The target is the response regulator NasT, from Pseudomonadota.

Target sequence: MNMMNVLLIEDNPDNALLENNLKKRGFKVLKTRHNAMFLTLIKEIKPDVVIFNLETPSEKILTDLHSLNHQWALPVIMFARDDNIDTINQAIKAEVSAFIVEGDENNRINSIIKVASASFRHQQLLKNELEEVRAKLENRKQVDQAKAILIKTQNFTEDQAYHKLRKLAMDRNITLSEMAKNVIAMAELLK

Starting binder sequence: PFSDEWFKELQKEMFKEIGKLALRRVKENGIKMSKKEKFDLLMEIDGIVDRFVKRLRRKLEKQ

Predicted starting complex, target first:
Amino acid sequence: MNMMNVLLIEDNPDNALLENNLKKRGFKVLKTRHNAMFLTLIKEIKPDVVIFNLETPSEKILTDLHSLNHQWALPVIMFARDDNIDTINQAIKAEVSAFIVEGDENNRINSIIKVASASFRHQQLLKNELEEVRAKLENRKQVDQAKAILIKTQNFTEDQAYHKLRKLAMDRNITLSEMAKNVIAMAELLK
Amino acid sequence: PFSDEWFKELQKEMFKEIGKLALRRVKENGIKMSKKEKFDLLMEIDGIVDRFVKRLRRKLEKQ
């Protein structure tokens, strides 16, 4: 039994074709229109995937998708009849997991959801790895800055500055990069 | 409850305020200090603040 929760956002509340197809395939579906409570609704129901079925996405929808990606990263699939390249580019900038032009994708909806979900998971792993590398580079930059301050203010060699910074970090039971931040803050007070 | 972040922020604020006060008092009393001497003073203040905040944390966590 597929226990995946789908939030379905449609323009036309009378259209039940996609909702019924999803339910037939075992998805748990909550259908609604886009409104000002969109982000609050997602926070409360915590769907596994969001599907839009629209003629064209509004600016408000695209803005909300940008906000969603920063707050609650989850896969988003957009079906739209609008094939304007500017619209497609805006959806890609909002990081939808799939954008499908054409109104007759119901036959392949299960495969589309699976591929979009897998693609989303892979992208999240890459984003996490990139953030980890970025954090390591920033920490190294701060340690280098702190060493430079110690060399300049204490007449240390590079080895002496590094050893001092390590010893201070050990004495305080904090990381080398955290101690480096403290040394930088001391230098700021002397300006 | 008091988080790790709360204690880190307290420590930063205490160091900044005490460091500013100490440097101002040195200037007001006409004491001439090299940049090395001022930095050494700030390192001593940082160490004192660190020990105080750690002791405070232990007392609060015993409650």
């Amino acid at each position: 039994m597929n226990m995946m929760n789908v939030l379905l956002i449609e323009d036309n509340p009378d259209n039940a074709l996609l909702e019924n197809n999803l339910k037939k395939r075992g998805f748990k579906v909550l259908k609604t229109r886009h409104n000002a409570m969109f982000l609050t609704l997602i926070k409360e129901i915590k769907p596994d995937v969001v599907i839009f079925n629209l003629e064209t996405p509004s600016e408000k929808i695209l803005t909300d998708l940008h906000s969603l990606n920063h707050q609650w990263a989850l896969p988003v699939i957009m079906f739209a009849r609008d094939d304007n390249i500017d619209t497609i580019n805006q959806a890609i900038k909002a990081e939808v997991s799939a954008f499908i032009v054409e109104g007759d994708e119901n036959n392949r909806i299960n495969s589309i959801i699976k591929v979009a979900s897998a693609s989303f998971r892979h992208q999240q792993l890459l984003k996490n790895e990139l953030e980890e590398v970025r954090a390591k580079l920033e920490n190294r930059k701060q340690v280098d800055q702190a060493k430079a301050i110690l060399i300049k203010t204490q007449n240390f060699t590079e080895d002496q500055a590094y050893h001092k910074l390590r010893k201070l970090a050990m004495d305080r039971n904090i990381t080398l990069s955290e101690m480096a931040k403290n040394v930088i803050a001391m230098a700021e007070l002397l300006k | 409850p008091f988080s790790d972040e709360w204690f880190k922020e307290l420590q930063k604020e205490m160091f900044k305020e005490i460091g500013k006060l100490a440097l101002r008092r040195v200037k007001e009393n006409g004491i001439k200090m090299s940049k090395k001497e001022k930095f050494d003073l700030l390192m001593e203040i940082d160490g004192i603040v660190d020990r105080f905040v750690k002791r405070l944390r232990r007392k609060l966590e015993k409650q």

All structures here are computed, and whether a swap helps or hurts binding is a prediction that no experiment has checked.

## Round 1: position 46

Q: The binder's Asp46, on its second helix, forms a salt bridge with the target's Arg172 and rests against Met186. What does Asp46Asn do?

A: Predicted binding is about the same, so the starting design remains the template, the best design so far. Asn46 hydrogen-bonds to the target's Arg172 and Asn182, which may offset the lost charge pairing.

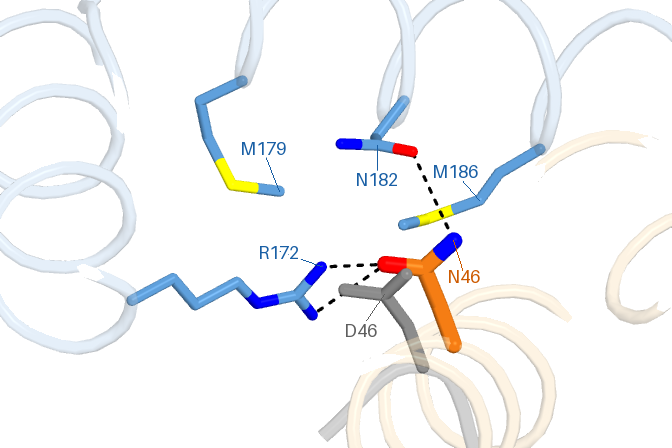
Asp46Asn near Arg172, Asn182 and Met186, with the old side chain gray, the new one orange and target residues blue. Each close-up shows one of several predicted models, with close polar atoms joined by dashes; only those that persist from model to model count as bonds in the text.

## Round 2: positions 43, 46 and 54

Q: On the binder, Met43 lies against the target's Leu168 and Met186, Asp46 pairs with Arg172, and Lys54 hydrogen-bonds to that arginine's backbone. How does Met43Thr + Asp46Lys + Lys54Ser fare?

A: It is far inferior by the score and is dropped. No reliable bound structure emerges. Lysine could repel the target's Arg172, but the blame cannot be divided among the swaps.

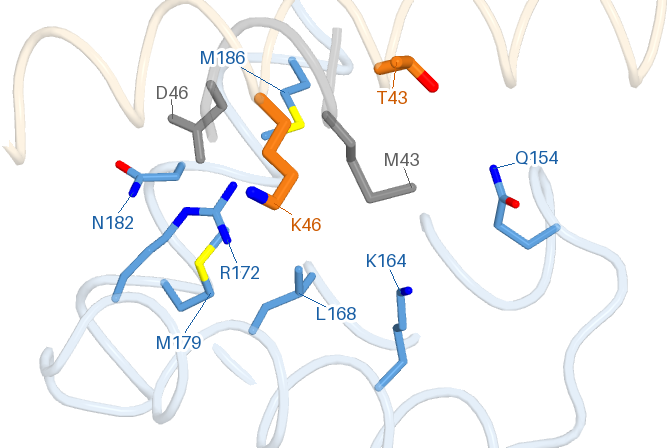
Met43Thr and Asp46Lys, laid onto the template's pose near the target's Leu168, Arg172 and Met186.

## Round 3: positions 19 and 42

Q: Gly19, on the binder's first helix, grazes the target's Leu189, while its Leu42 nestles against the target's Met186, Leu189 and Leu190. What follows from Gly19Arg + Leu42Lys?

A: The modelled interaction gets much weaker, and the template stays. The binder's placement becomes uncertain. Both swaps bring long, charged side chains to a greasy patch, so either could be responsible.

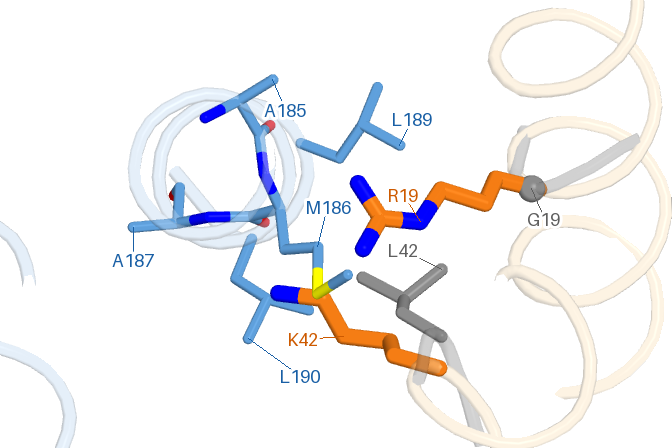
Gly19Arg + Leu42Lys, overlaid on the template's pose beside the target's Met186, Leu189 and Leu190.

## Round 4: positions 16, 43 and 46

Q: The binder's Lys16 skims the target's Leu189, while its Met43 and Asp46 meet Leu168 and Arg172 respectively, and both touch Met186. What about Lys16Arg + Met43Ala + Asp46Ile?

A: The calculation strongly disfavors this set, which is discarded. No dependable pose is found. Alanine offers little packing surface and isoleucine cannot pair with arginine, though neither swap is tested separately.

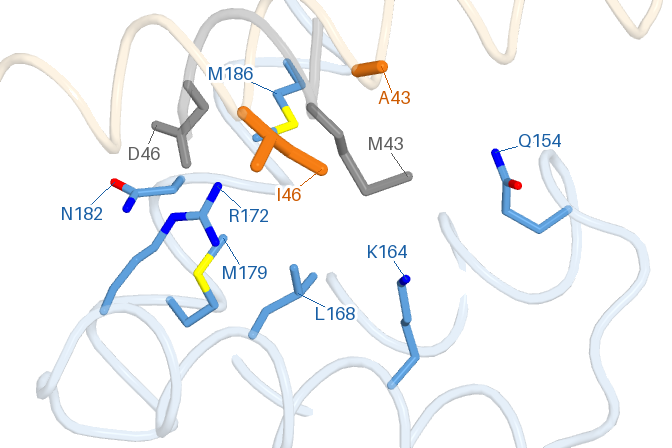
Met43Ala and Asp46Ile, placed on the template's pose near the target's Leu168, Arg172 and Met186.

## Round 5: position 20

Q: The binder's Lys20 leans on the target's Leu189. Does Lys20Arg matter?

A: The score hardly moves, and the template is unchanged. Arg20 only brushes that leucine, suggesting that close contact here contributes little.

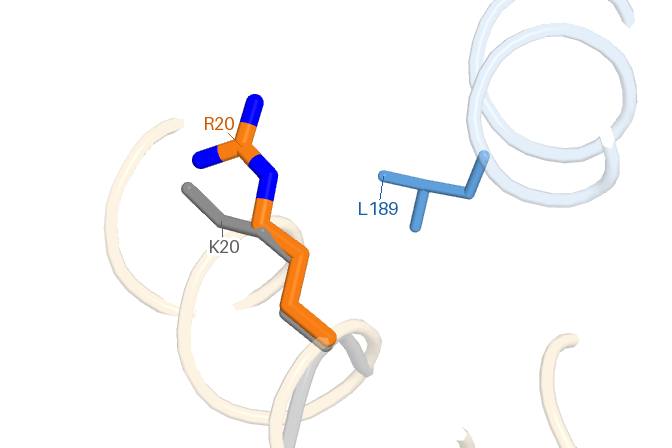
Lys20Arg beside the target's Leu189.

## Round 6: position 43

Q: The binder's Met43 touches the target's Leu168 and Met186. What happens with Met43Ile?

A: The swap is predicted to boost binding and enters the template. Ile43 keeps the contact with the target's Met186, gives up Leu168, and hydrogen-bonds through its own backbone to Arg172. A shorter side chain that is still substantially hydrophobic may let the arginine approach the helix.

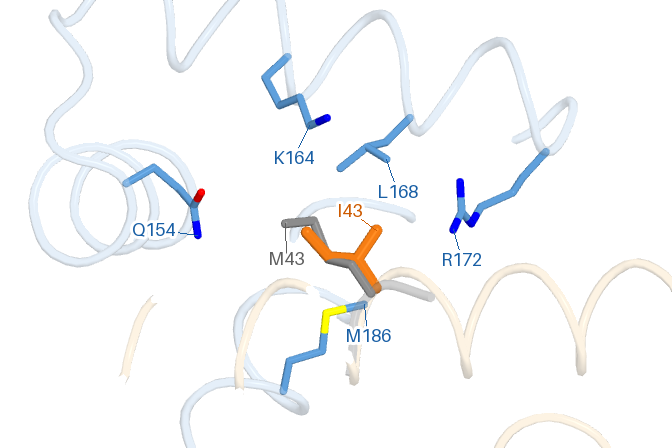
Met43Ile near the target's Leu168, Arg172 and Met186.

## Round 7: positions 21, 39 and 40

Q: The binder's Leu21 has no lasting target contact. Its Phe39 sits against the target's Ile149, Leu150, Met186 and Leu190, and its Asp40 grazes Gln154. How does Leu21Glu + Phe39Met + Asp40Asn compare?

A: It is superior by the score, and all three swaps carry forward. Met39 packs against the target's Met186, Ala187 and Leu190, and the backbone of the binder's Lys36 gains a hydrogen bond to Gln154. Binder residues 21 and 40 stay as peripheral as before. Flexible methionine may fit this hydrophobic surface better than a rigid ring, but no swap can claim sole credit.

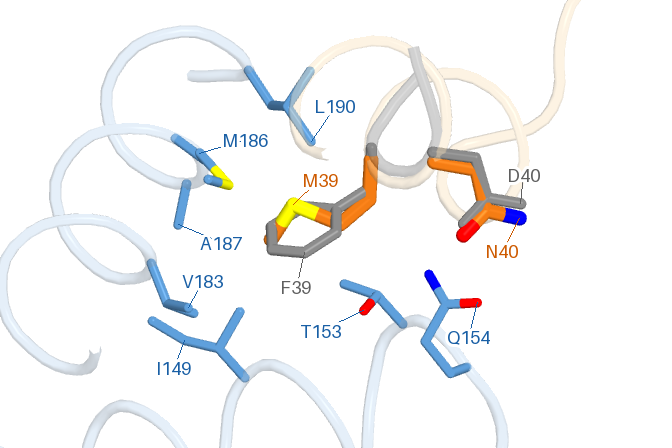
Phe39Met and Asp40Asn near the target's Ile149, Gln154, Met186 and Leu190.

## Round 8: positions 40 and 50

Q: The binder's Asn40 just reaches the target's Gln154, and its Asp50 lies against Arg172. What does Asn40His + Asp50Glu bring?

A: Predicted binding falls sharply, so the template stands. The complex cannot be modelled with confidence. Both side chains grow, but the earlier contacts do not explain so large a loss.

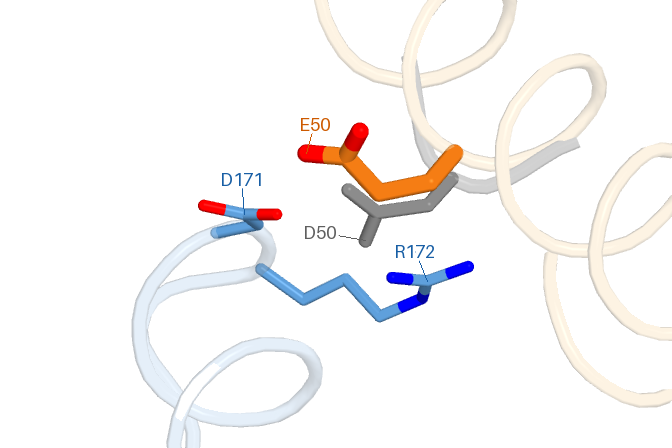
Asp50Glu beside the target's Asp171 and Arg172.

## Round 9: position 46

Q: The binder's Asp46 still pairs with the target's Arg172 and touches Met186. What is the effect of Asp46Phe?

A: This swap alone is predicted to diminish binding greatly, and it is rejected. No convincing pose remains. The ring cannot replace aspartate's polar bonds and is probably too bulky for the site.

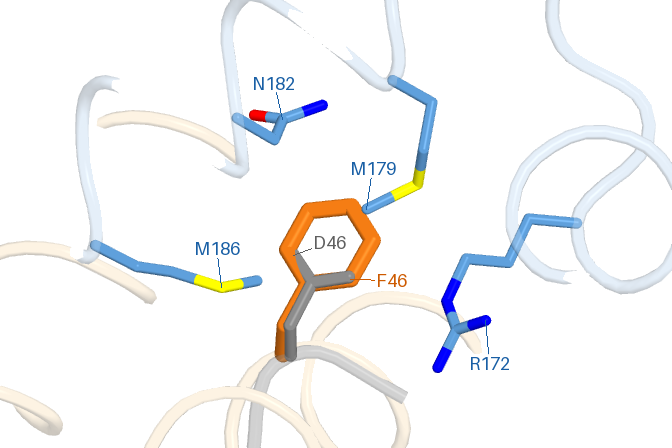
Asp46Phe among the target's Arg172, Asn182 and Met186.

## Round 10: position 12

Q: Lys12, on the binder's first helix, makes no consistent contact with the target. What does Lys12Phe change?

A: The designs score about level, and the template keeps lysine. Phe12 packs against the target's Lys181, Asn182 and Ala185, while the backbone bond from the binder's Lys36 to Gln154 disappears. Added contact need not improve a prediction.

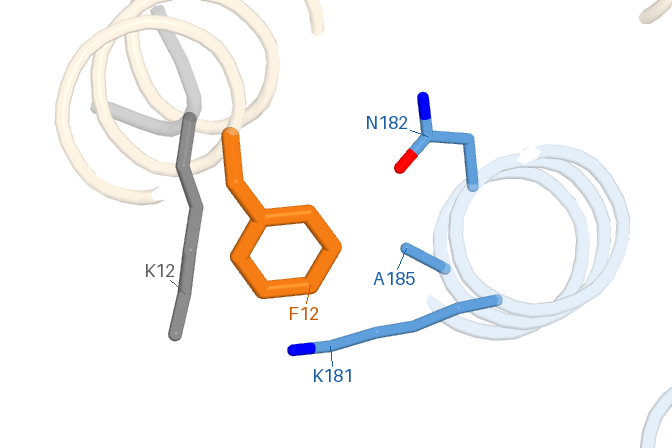
Lys12Phe beside the target's Lys181, Asn182 and Ala185.

## Round 11: position 35

Q: The binder's Lys35, on the second helix, rests on the target's Thr153. How does Lys35Arg fare?

A: The calculation shows no real preference, so the swap is not kept. Arg35 also reaches the target's Leu190, but either long, positive side chain seems to serve.

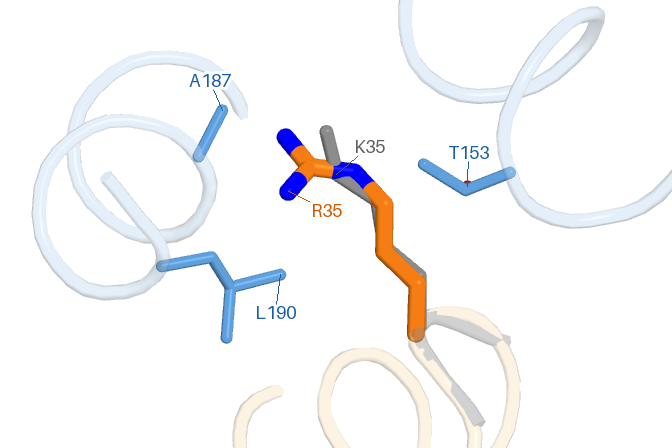
Lys35Arg near the target's Thr153 and Leu190.

## Round 12: positions 16, 46 and 50

Q: The binder's Lys16 lightly touches the target's Leu189, and its Asp46 and Asp50 both meet Arg172. What comes of Lys16Met + Asp46Trp + Asp50Leu?

A: The modelled interaction becomes far weaker, and the template holds. There is no trustworthy pose. Given round 9, a large ring at binder position 46 could suffice to explain this, leaving the other swaps unjudged.

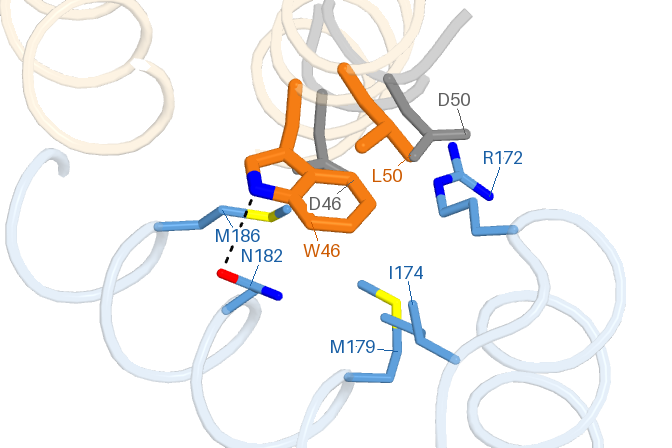
Asp46Trp and Asp50Leu near the target's Arg172, Ile174 and Met186.

## Round 13: position 46

Q: The binder's Asp46 holds its salt bridge to the target's Arg172, next to Met186. How does Asp46Gln compare?

A: It is far inferior by the score and is set aside. The binder finds no well-defined position. Glutamine has the same amide as the tolerated asparagine but is one carbon longer, so length appears critical here.

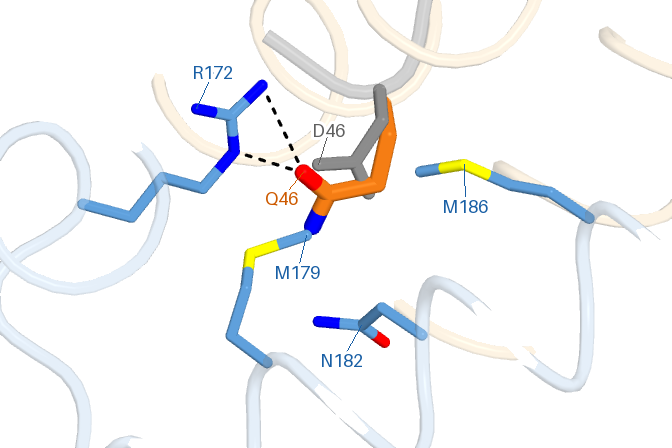
Asp46Gln near the target's Arg172, Asn182 and Met186.

## Round 14: positions 20 and 50

Q: The binder's Lys20 contacts the target's Leu189, and its Asp50 lies along Arg172. What does Lys20Arg + Asp50Ile do?

A: The modelled interaction gets stronger, and both swaps join the template. Arg20 merely skims the target's Leu189, while Ile50 packs against Arg172. The binder's Asp46 gains a hydrogen bond to the target's Asn182, and its Phe15 reaches Ala185. Since Lys20Arg alone was neutral on an earlier template, Ile50 is the likelier cause, perhaps because it suits the arginine's hydrocarbon stem.

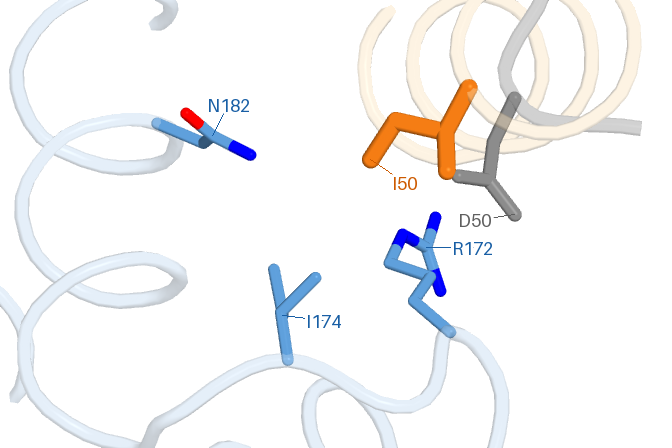
Asp50Ile near the target's Arg172, Ile174 and Asn182.

## Round 15: position 46

Q: The binder's Asp46 now bonds to the target's Arg172 and Asn182 while touching Met186. What does Asp46Asn do in this setting?

A: Predicted binding is essentially unchanged, and aspartate stays. Asn46 hydrogen-bonds to both polar partners, again suggesting that fit matters more than charge.

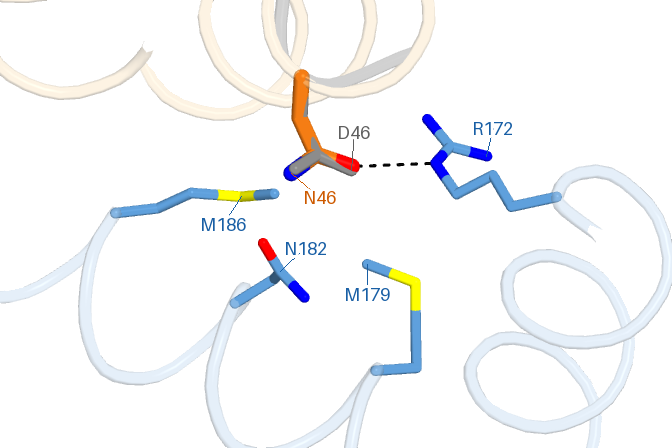
Asp46Asn beside the target's Arg172, Asn182 and Met186.

## Round 16: positions 11 and 46

Q: The binder's Gln11 grazes the target's Asn182, and its Asp46 bonds to Arg172 and Asn182. What about Gln11Ala + Asp46Asn?

A: The result is a near tie by the score, leaving the template in place. Ala11 loses touch with the target, Asn46 keeps both partners, and the binder's Lys54 gains a hydrogen bond to the backbone of the target's Asn173. Gln11 looks dispensable.

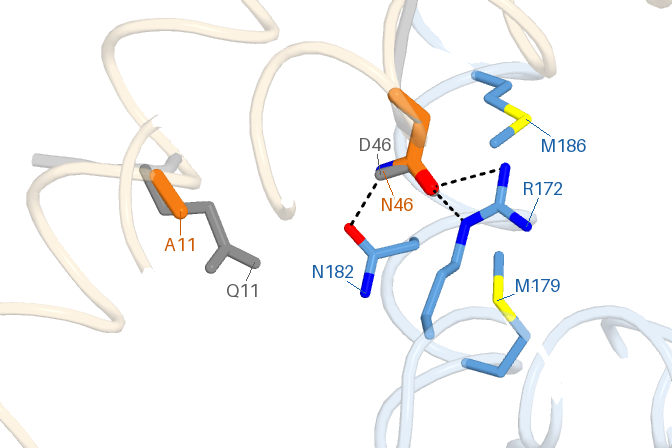
Gln11Ala + Asp46Asn near the target's Arg172, Asn182 and Met186.

## Round 17: positions 11 and 12

Q: The binder's Gln11 brushes the target's Asn182, while its Lys12 has no regular partner. How does Gln11Ala + Lys12Phe fare?

A: The pair is neither favored nor disfavored by the calculation and is not adopted. Ala11 makes no lasting contact. Phe12 again meets the target's Lys181, Asn182 and Ala185, but the binder's Phe15 loses Ala185, so the gain may be only a trade.

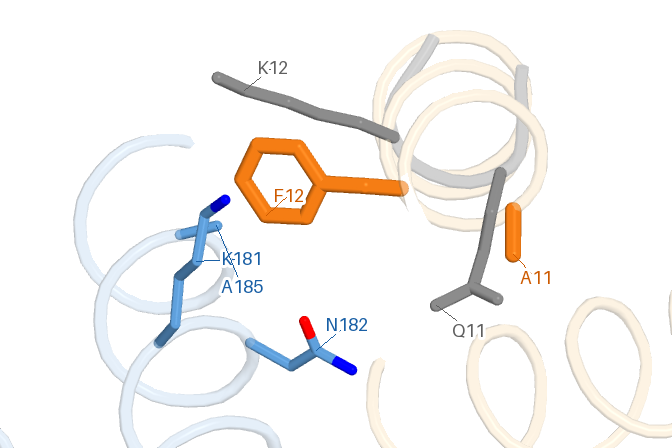
Gln11Ala + Lys12Phe near the target's Lys181, Asn182 and Ala185.

## What the predictions favor

The best design comes from round 14 and carries Lys20Arg + Leu21Glu + Phe39Met + Asp40Asn + Met43Ile + Asp50Ile. It is far superior to the start by the score, and its interface is confidently modelled.

Final binder sequence: PFSDEWFKELQKEMFKEIGREALRRVKENGIKMSKKEKMNLLIEIDGIVIRFVKRLRRKLEKQ

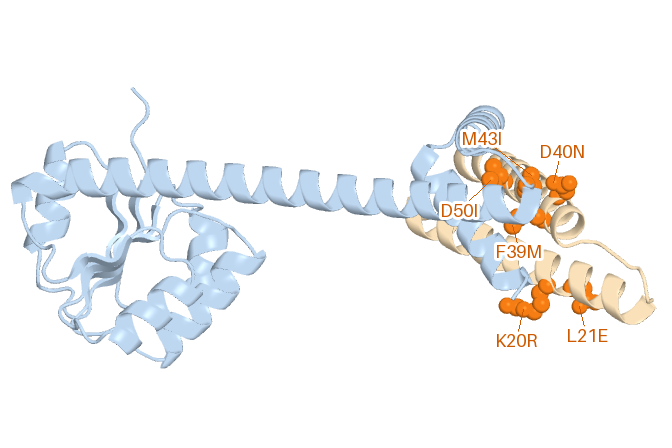
The final complex, with the target pale blue, the binder pale orange and side chains that differ from the start as orange spheres.

The predictions favor covering the target's Met186, Leu189 and Leu190 with hydrophobic side chains, here the binder's Phe15, Leu23, Met39, Leu42 and Ile43. Around the target's Arg172, they favor isoleucine at binder position 43, probably also at 50, and a short, polar aspartate or asparagine at 46 that can reach Asn182 too.

At the edges, the binder's Lys8 pairs with the target's Glu178 and its Lys54 bonds to the backbone of Arg172, though neither was tested alone. Binder positions 11, 12, 20 and 35 tolerate the swaps tried.

The clearest thing to avoid is a longer or bulkier side chain at binder position 46. Charges at 19 and 42, small residues at 43, and histidine at 40 with glutamate at 50 also warrant caution, although the calculation disfavors them only as parts of combined swaps.